Side-chain substitutions in a minibinder directed at a bacterial killer suppression protein

The target is a bacterial killer suppression protein, with the sequence: MARTIMNRLAVLKNAQTLSLVPATRPERRHQLTGGRGGQYAVDLVHPHRLIFVPRHKPLPRRTGGGLDTDRVTAITILEVIDYH

The starting design is a 68-residue minibinder, with the sequence: PSEEVKKGVEAFAKKHPDVVKELEEEAKKEGLDSPENIFILTLIAYALDKISKGGLKSVSHDVDLPLQ

Predicted complex (target, then binder):
Amino acid sequence: MARTIMNRLAVLKNAQTLSLVPATRPERRHQLTGGRGGQYAVDLVHPHRLIFVPRHKPLPRRTGGGLDTDRVTAITILEVIDYH
Amino acid sequence: PSEEVKKGVEAFAKKHPDVVKELEEEAKKEGLDSPENIFILTLIAYALDKISKGGLKSVSHDVDLPLQ
């Protein structure tokens, strides 16, 4: 448990931008949809996830209007959830 | 994080000094053993404990994290 928690914080702290947080296992960074639109998750110890959002004003956008994860350098960790 | 969350994390840390020690040891390996980072790590452990043992689906704690 402690190693996994530490590894996820290290991945987040050591990434220069959100785009560098792996979308592959074990981290599995991914964007959430629906009622959690605009939120992101990484896996913790199964089945838990760490939920966070970018912390910028204004949010960095690409030309197409989506979040420019290459320019996200700060986040707010919102919650830990049991996501099923 | 709220004062209620901060108090819960502190109580958890007092009840589980072994967990905090493990987090500190792991954090030292990565150079992330600042008091702020140890608090964040302990908060995540506290949240996992509350979900698994308290029957909660989530724990909300809003913590700002600047990336590298």

The site has two parts. The binder's second and third helices cover a largely nonpolar surface formed by target Ile5, Met6 and Leu9, on a helix, and the nearby target strand residues Leu50 and Val80. The binder's extended tail, residues 57 to 68, runs along the target from Asp82 to Thr73, pairing with it through backbone hydrogen bonds.

All structures and effects on binding described here come from a predictive model, and none has been measured in the laboratory. Each trial modifies the baseline, meaning the best design so far, and is compared with it.

1. Leu23Phe with Leu67Met is predicted to make the binder superior to the starting baseline. Phe23 lies against target Ala2 and Ile5, as the leucine does. Near the end of the tail, Met67 keeps the backbone bond to target Thr73 and exchanges contact with Ile75 for Ala15 and Leu18. A flexible methionine may fit this recess better, although neither substitution is tested alone. Both are carried forward.

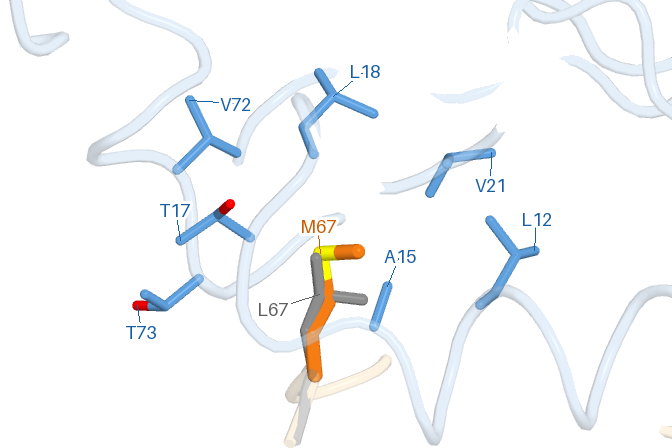
Leu67Met beside target Ala15, Thr17, Leu18 and Thr73, with the old side chain in gray, the new one in orange and target residues in blue. These views use one predicted model apiece and draw its polar contacts as dashes; a bond that most other predictions lack is treated as absent in the text.

2. According to the prediction, the Phe23Tyr, Val59Gly and Val63His variant binds far worse than the baseline. The model cannot place it reliably, so its contacts are unknown. In the baseline, the two valines make backbone bonds to target Val80 and Ile77. Valine favors an extended strand, and replacing both may loosen the pairing, though the added hydroxyl at position 23 could also contribute.

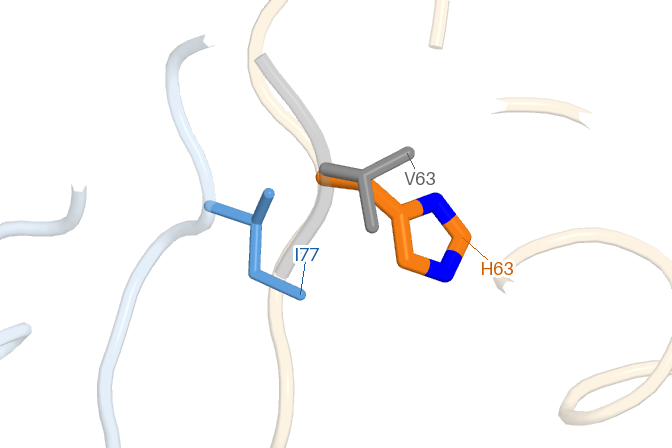
Val63His beside target Ile77.

3. The Leu48His variant is compared with the baseline, and its predicted binding is judged worse. Leu48, in the binder's third helix, touches target Met1, Ile5, His48 and Val80. The new histidine forms a hydrogen bond to target His48 but loses Ile5 and Val80. The polar bond apparently fails to repay the loss of nonpolar packing.

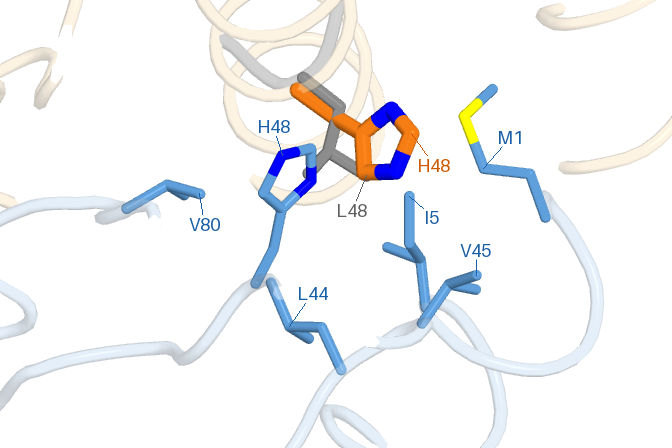
Leu48His among target Met1, Ile5, His48 and Val80.

4. In terms of binding the target, Lys57Val is expected to make the binder inferior to the baseline. Lys57, in the loop that begins the tail, makes a backbone bond to target Asp82, whereas Val57 only grazes target Glu79 and the binder sits differently. Because the lost bond belongs to the backbone, the branched side chain may act by changing the loop's preferred shape.

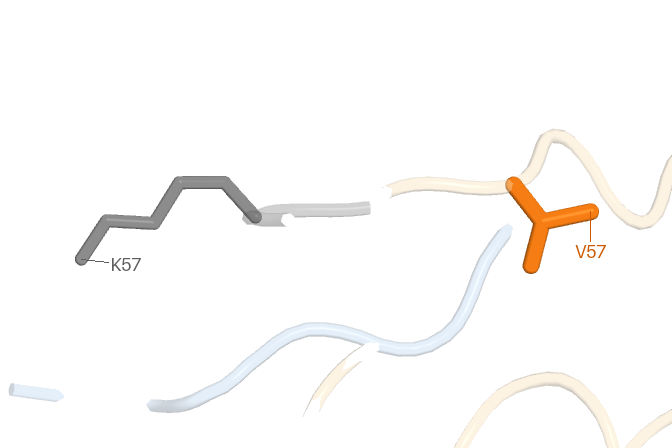
Lys57Val, with the old binder superimposed on the new pose.

5. The model has the Glu26Met, Ile44Trp and Val59Lys variant binding far worse than the baseline, and finds no dependable arrangement for the complex. In the baseline, Glu26 touches target Met6, Val59 pairs with target Val80, and Ile44 fits against target Ile5 and Leu50. Tryptophan may be too bulky for that last space, but its effect cannot be separated from the others.

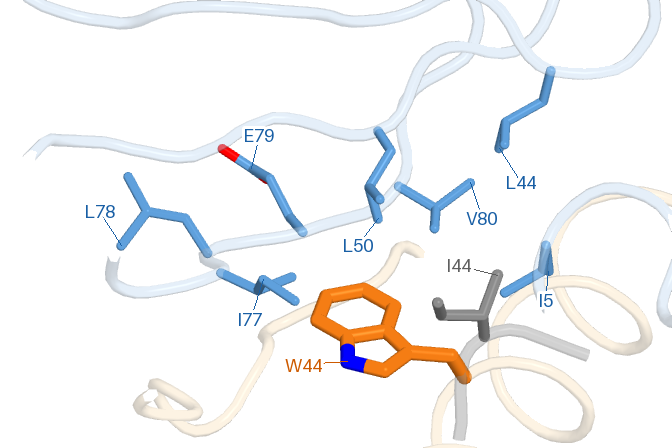
Ile44Trp among target Ile5, Leu44, Leu50 and Val80.

6. Set against the baseline, the His61Phe variant is judged better in predicted binding. Phe61 retains the backbone bond to target Leu78 and the contacts with Ile77 through Glu79, and also reaches Val80. A nonpolar ring plausibly suits this mostly hydrophobic stretch. Nearby, binder Lys57 gains a salt bridge to target Asp82 and Ser60 a hydrogen bond to target Glu79, while Asp62 loses its bond to target Ile77. Phe61 enters the baseline.

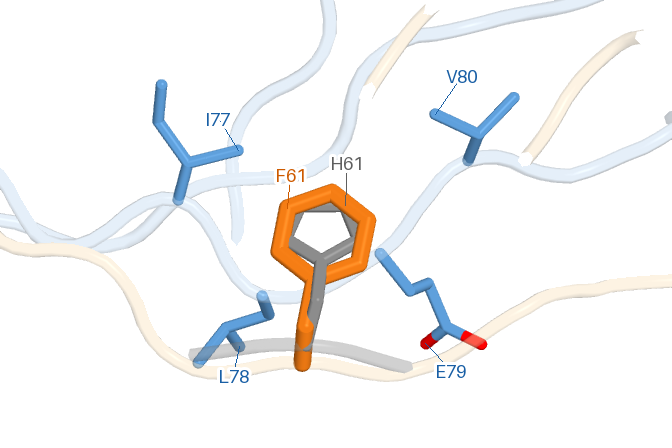
His61Phe against target Ile77, Leu78, Glu79 and Val80.

7. Glu30Ala, Leu32Met and Val59Leu together leave predicted binding on par with the baseline. Ala30 gives up most of the glutamate's contact with target Met6 and Ala10, while Met32, in the loop between the helices, trades target Lys13 for Leu9. Leu59 preserves the backbone bond to target Val80. Small gains and losses may cancel, and the baseline stands.

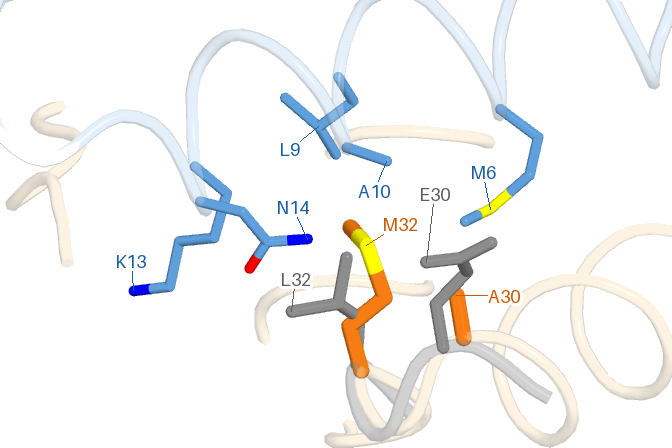
Leu32Met and Glu30Ala near target Met6, Leu9, Ala10 and Lys13.

8. According to the prediction, the Leu32Met, Leu48Ile and Val59Leu variant binds about as well as the baseline. Met32 adds contact with target Leu9, Ile48 loses target Val80 but keeps its other partners, and Leu59 pairs as the valine does. These positions seem to tolerate conservative nonpolar exchanges, but none is adopted.

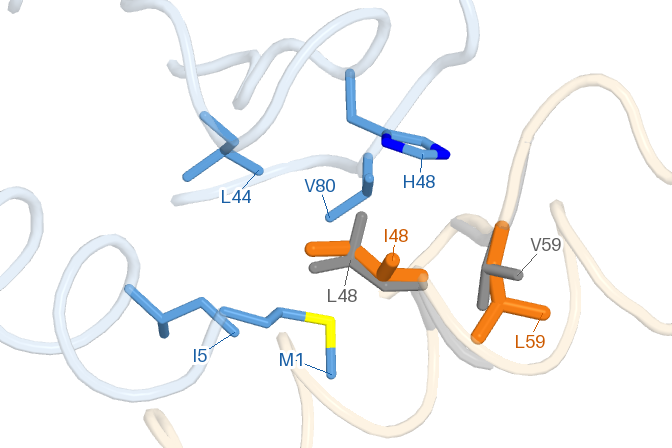
Leu48Ile and Val59Leu with target Met1, Ile5, His48 and Val80.

9. The Leu32Met and Ser60Asp variant is assessed against the baseline, and its computed binding is worse. Met32 again reaches target Leu9. Asp60 still touches target Glu79 but lacks the serine's hydrogen bond and brings two negative charges together. Since Met32 appears in the two preceding variants without net harm, the aspartate is the likelier cause.

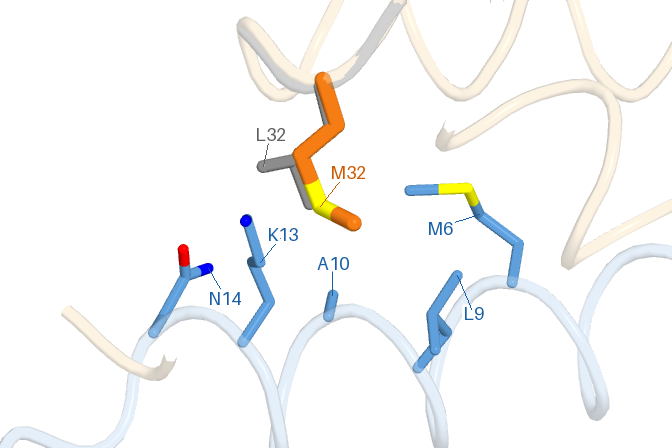
Leu32Met near target Met6, Leu9, Ala10 and Lys13.

10. Leu48Ile, Asp64Pro and Met67Gln are predicted to make the binder inferior to the baseline. Ile48 again loses target Val80. In the tail, Pro64 forfeits the aspartate's salt bridge to target Arg55 and hydrogen bond to Thr76, and the polar Gln67 loses target Thr17, Leu18 and the backbone bond to Thr73. The tail substitutions are the stronger suspects, given that Ile48 is tolerated in trial 8.

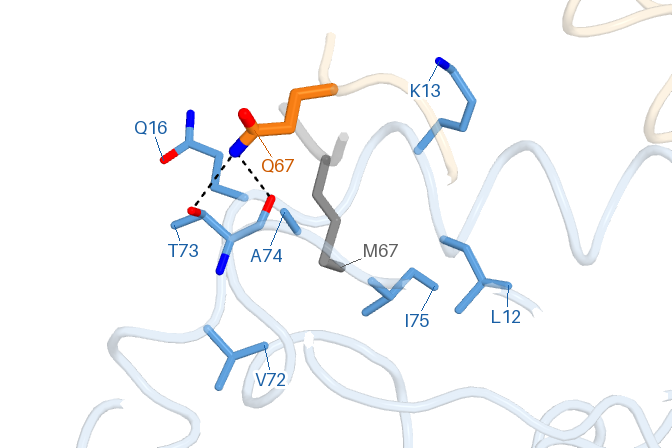
Met67Gln near target Leu12, Lys13, Thr73 and Ile75.

11. In the prediction, the Ile51Ala, Phe61Val and Pro66Gly variant binds better than the baseline. Ala51 gives up packing against target His48, Val80 and Ile81, now only brushing His48. Val61 keeps target Ile77, Glu79 and the backbone bond to Leu78, while Gly66 loses a backbone bond to target Lys13. Elsewhere, binder Asp62 regains its bond to target Ile77, and Ile40 meets target Leu9. The contacts do not readily explain the gain, though smaller residues may let the tail settle more easily. All three substitutions are carried forward.

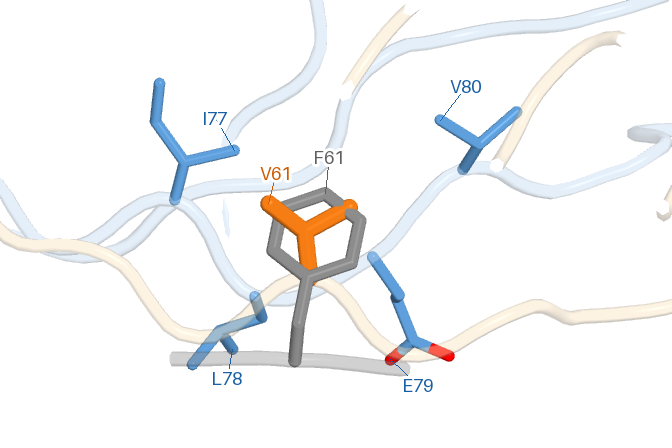
Phe61Val beside target Ile77, Leu78, Glu79 and Val80.

12. The Leu41Ile and Ala45Leu variant is weighed against the baseline, and its modelled binding is judged worse. Both positions lie in the third helix. Ile41 keeps target Met6 and Leu9 but loses Ile5, while Leu45 presses against target Ala2 and Ile5, where alanine scarcely reaches. Binder Glu22 and Phe23 lose contacts with those same two residues, suggesting that the added bulk displaces existing packing.

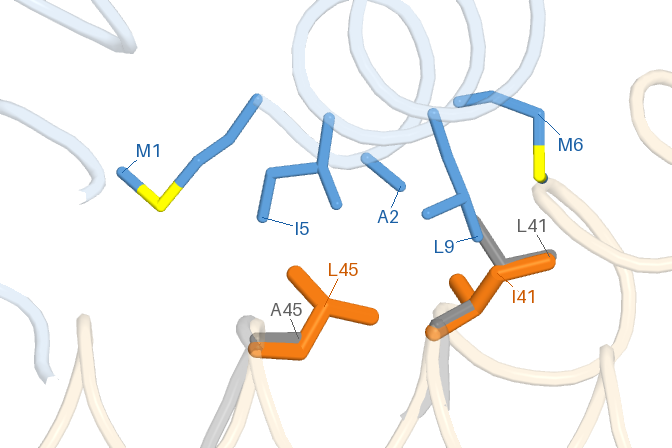
Leu41Ile and Ala45Leu facing target Ala2, Ile5, Met6 and Leu9.

13. In terms of predicted binding, Lys57Tyr makes the binder far inferior to the baseline. Lys57 now bonds to the backbone of both target Asp82 and His84, whereas Tyr57 merely brushes target Leu78 and Glu79. The binder moves, and its Val59 loses the bond to target Val80. As in trial 4, the start of the tail appears to lose its anchor.

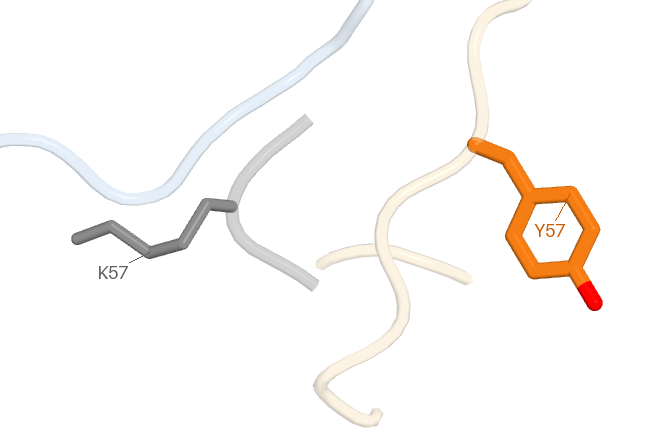
Lys57Tyr, with the old binder superimposed on the new pose.

14. According to the model, the Ala27Leu, Lys57Arg and Asp62Ile variant binds far worse than the baseline. Arg57 keeps the charge and the bond to target Asp82 but not that to His84, and Ile62 preserves the pairing with target Ile77 and Leu78. In the second helix, Leu27 makes poorer contact with target Met6 than alanine does, and binder Glu30 and Leu32 lose Met6 too. Crowding is possible, but no single cause is isolated.

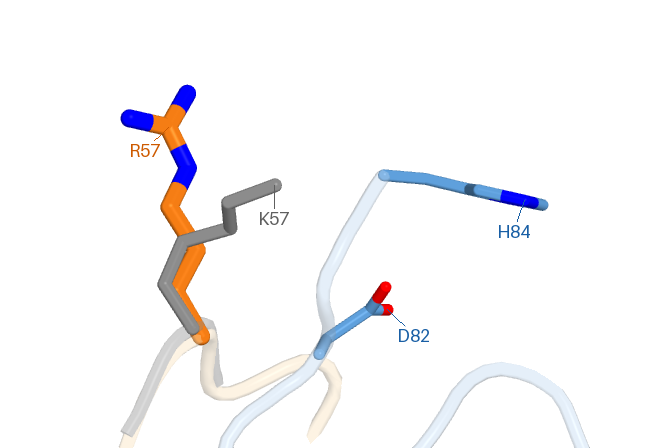
Lys57Arg beside target Asp82 and His84.

15. Compared with the baseline, the Leu41Val variant is judged roughly equivalent in predicted binding. The smaller valine still touches target Ile5, Met6 and Leu9, while neighboring contacts show both gains and losses. Covering this nonpolar patch may matter more than the exact size of the side chain. The baseline keeps Leu41.

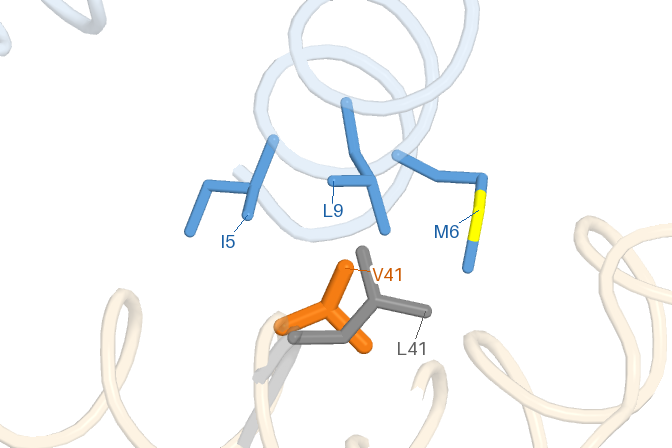
Leu41Val against target Ile5, Met6 and Leu9.

16. Ala27Leu with Leu65Ser is expected to make the binder far inferior to the baseline. Leu65 fills a hydrophobic niche among target Leu9, Leu12, Lys13 and Ile75. Ser65 keeps the backbone bond to Ile75 and adds hydrogen bonds to target Lys13 and Arg55, but loses the packing, which is probably costly. Leu27 may share the blame: it still touches target Met6, yet binder Glu30 and Leu32 again lose that residue.

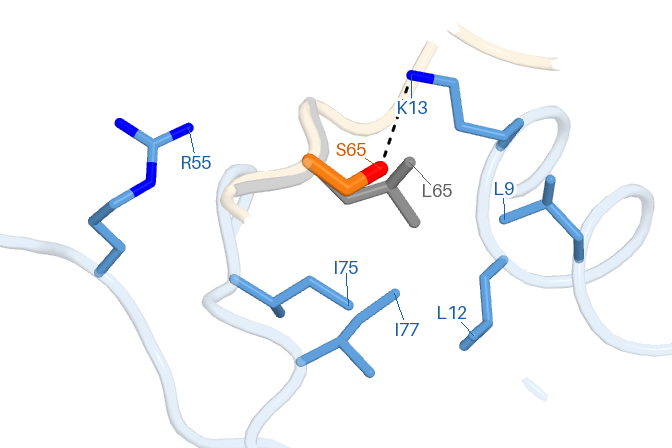
Leu65Ser among target Leu9, Leu12, Lys13, Arg55 and Ile75.

17. The prediction has the Val59Leu, Asp64Glu and Met67Leu variant binding far worse than the baseline. Each exchange is conservative, yet the tail slips along the target. Leu59 pairs with target Leu78 instead of Val80, and Leu67 with target Lys13 instead of Thr73. Glu64 keeps the salt bridge to target Arg55 but loses the bond to Thr76. Leu59 pairs normally in trials 7 and 8, which points tentatively to the other two substitutions.

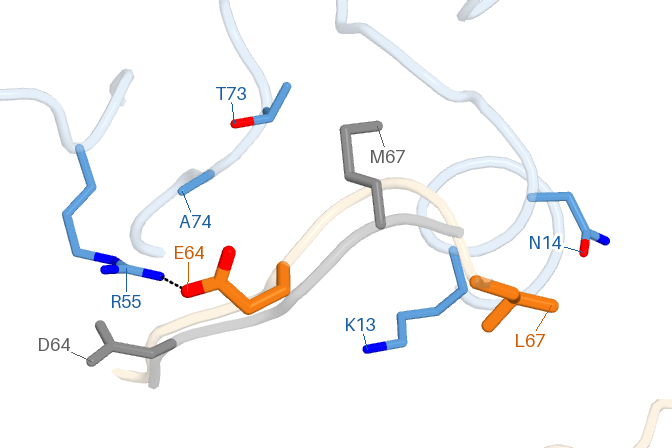
Met67Leu and Asp64Glu near target Lys13, Arg55 and Thr73, with the old binder superimposed on the new pose.

18. The Leu32His, Lys57Leu and Ser58Glu variant is evaluated against the baseline, and its predicted binding is judged far worse. His32 makes no lasting contact where leucine covers target Met6, Ala10 and Lys13. Leu57 loses the bonds to target Asp82 and His84, Glu58 loses the serine's bond to target Glu79, and the binder is displaced. Both parts of the interface appear to suffer, in proportions that cannot be assigned.

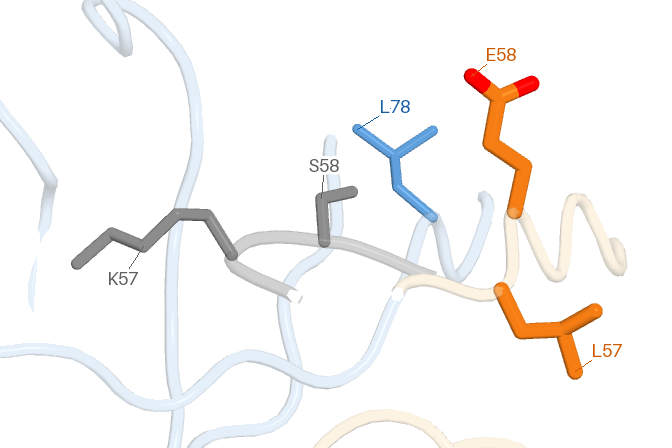
Lys57Leu and Ser58Glu near target Leu78, with the old binder superimposed on the new pose.

The best design overall comes from trial 11 and differs from the start by Leu23Phe, Ile51Ala, His61Val, Pro66Gly and Leu67Met. It is predicted to bind far better than the starting design, with a confidently modelled interface. Its sequence is: PSEEVKKGVEAFAKKHPDVVKEFEEEAKKEGLDSPENIFILTLIAYALDKASKGGLKSVSVDVDLGMQ

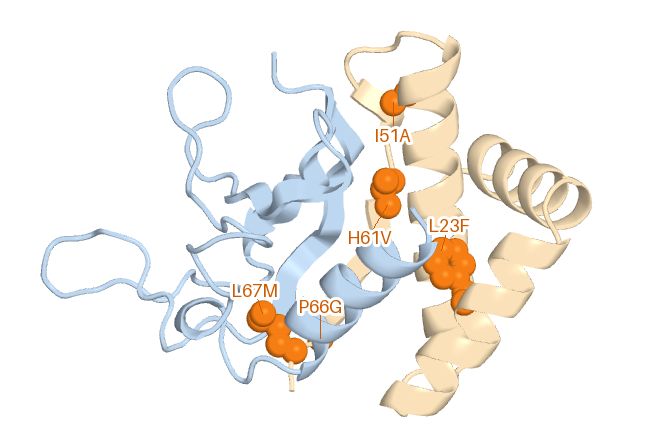
The final complex, with the target in pale blue, the binder in pale orange and the side chains that differ from the start as orange spheres.

The predictions favor a binder that covers the target's helix with closely fitting nonpolar side chains. Binder Phe23, Leu32, Leu41, Ile44 and Leu48 supply much of this surface. Modest exchanges such as valine at 41, methionine at 32 or isoleucine at 48 appear acceptable, but histidine at 48 does not. Variants with added bulk at 27, 44 or 45 fare poorly, though always alongside other substitutions.

Along the target's strand, the predictions favor a tail that holds its backbone pairing in register. Lysine at 57 has the clearest support, since valine or tyrosine alone displaces the binder. Position 61 does well with a nonpolar residue, either phenylalanine or, together with Ala51 and Gly66, valine. Combined substitutions further suggest keeping aliphatic residues at 59 and 63, aspartate at 64 for target Arg55 and Thr76, leucine in the niche at 65, and methionine at 67. They argue against placing acidic residues beside target Glu79, and against trading hydrophobic packing for new hydrogen bonds.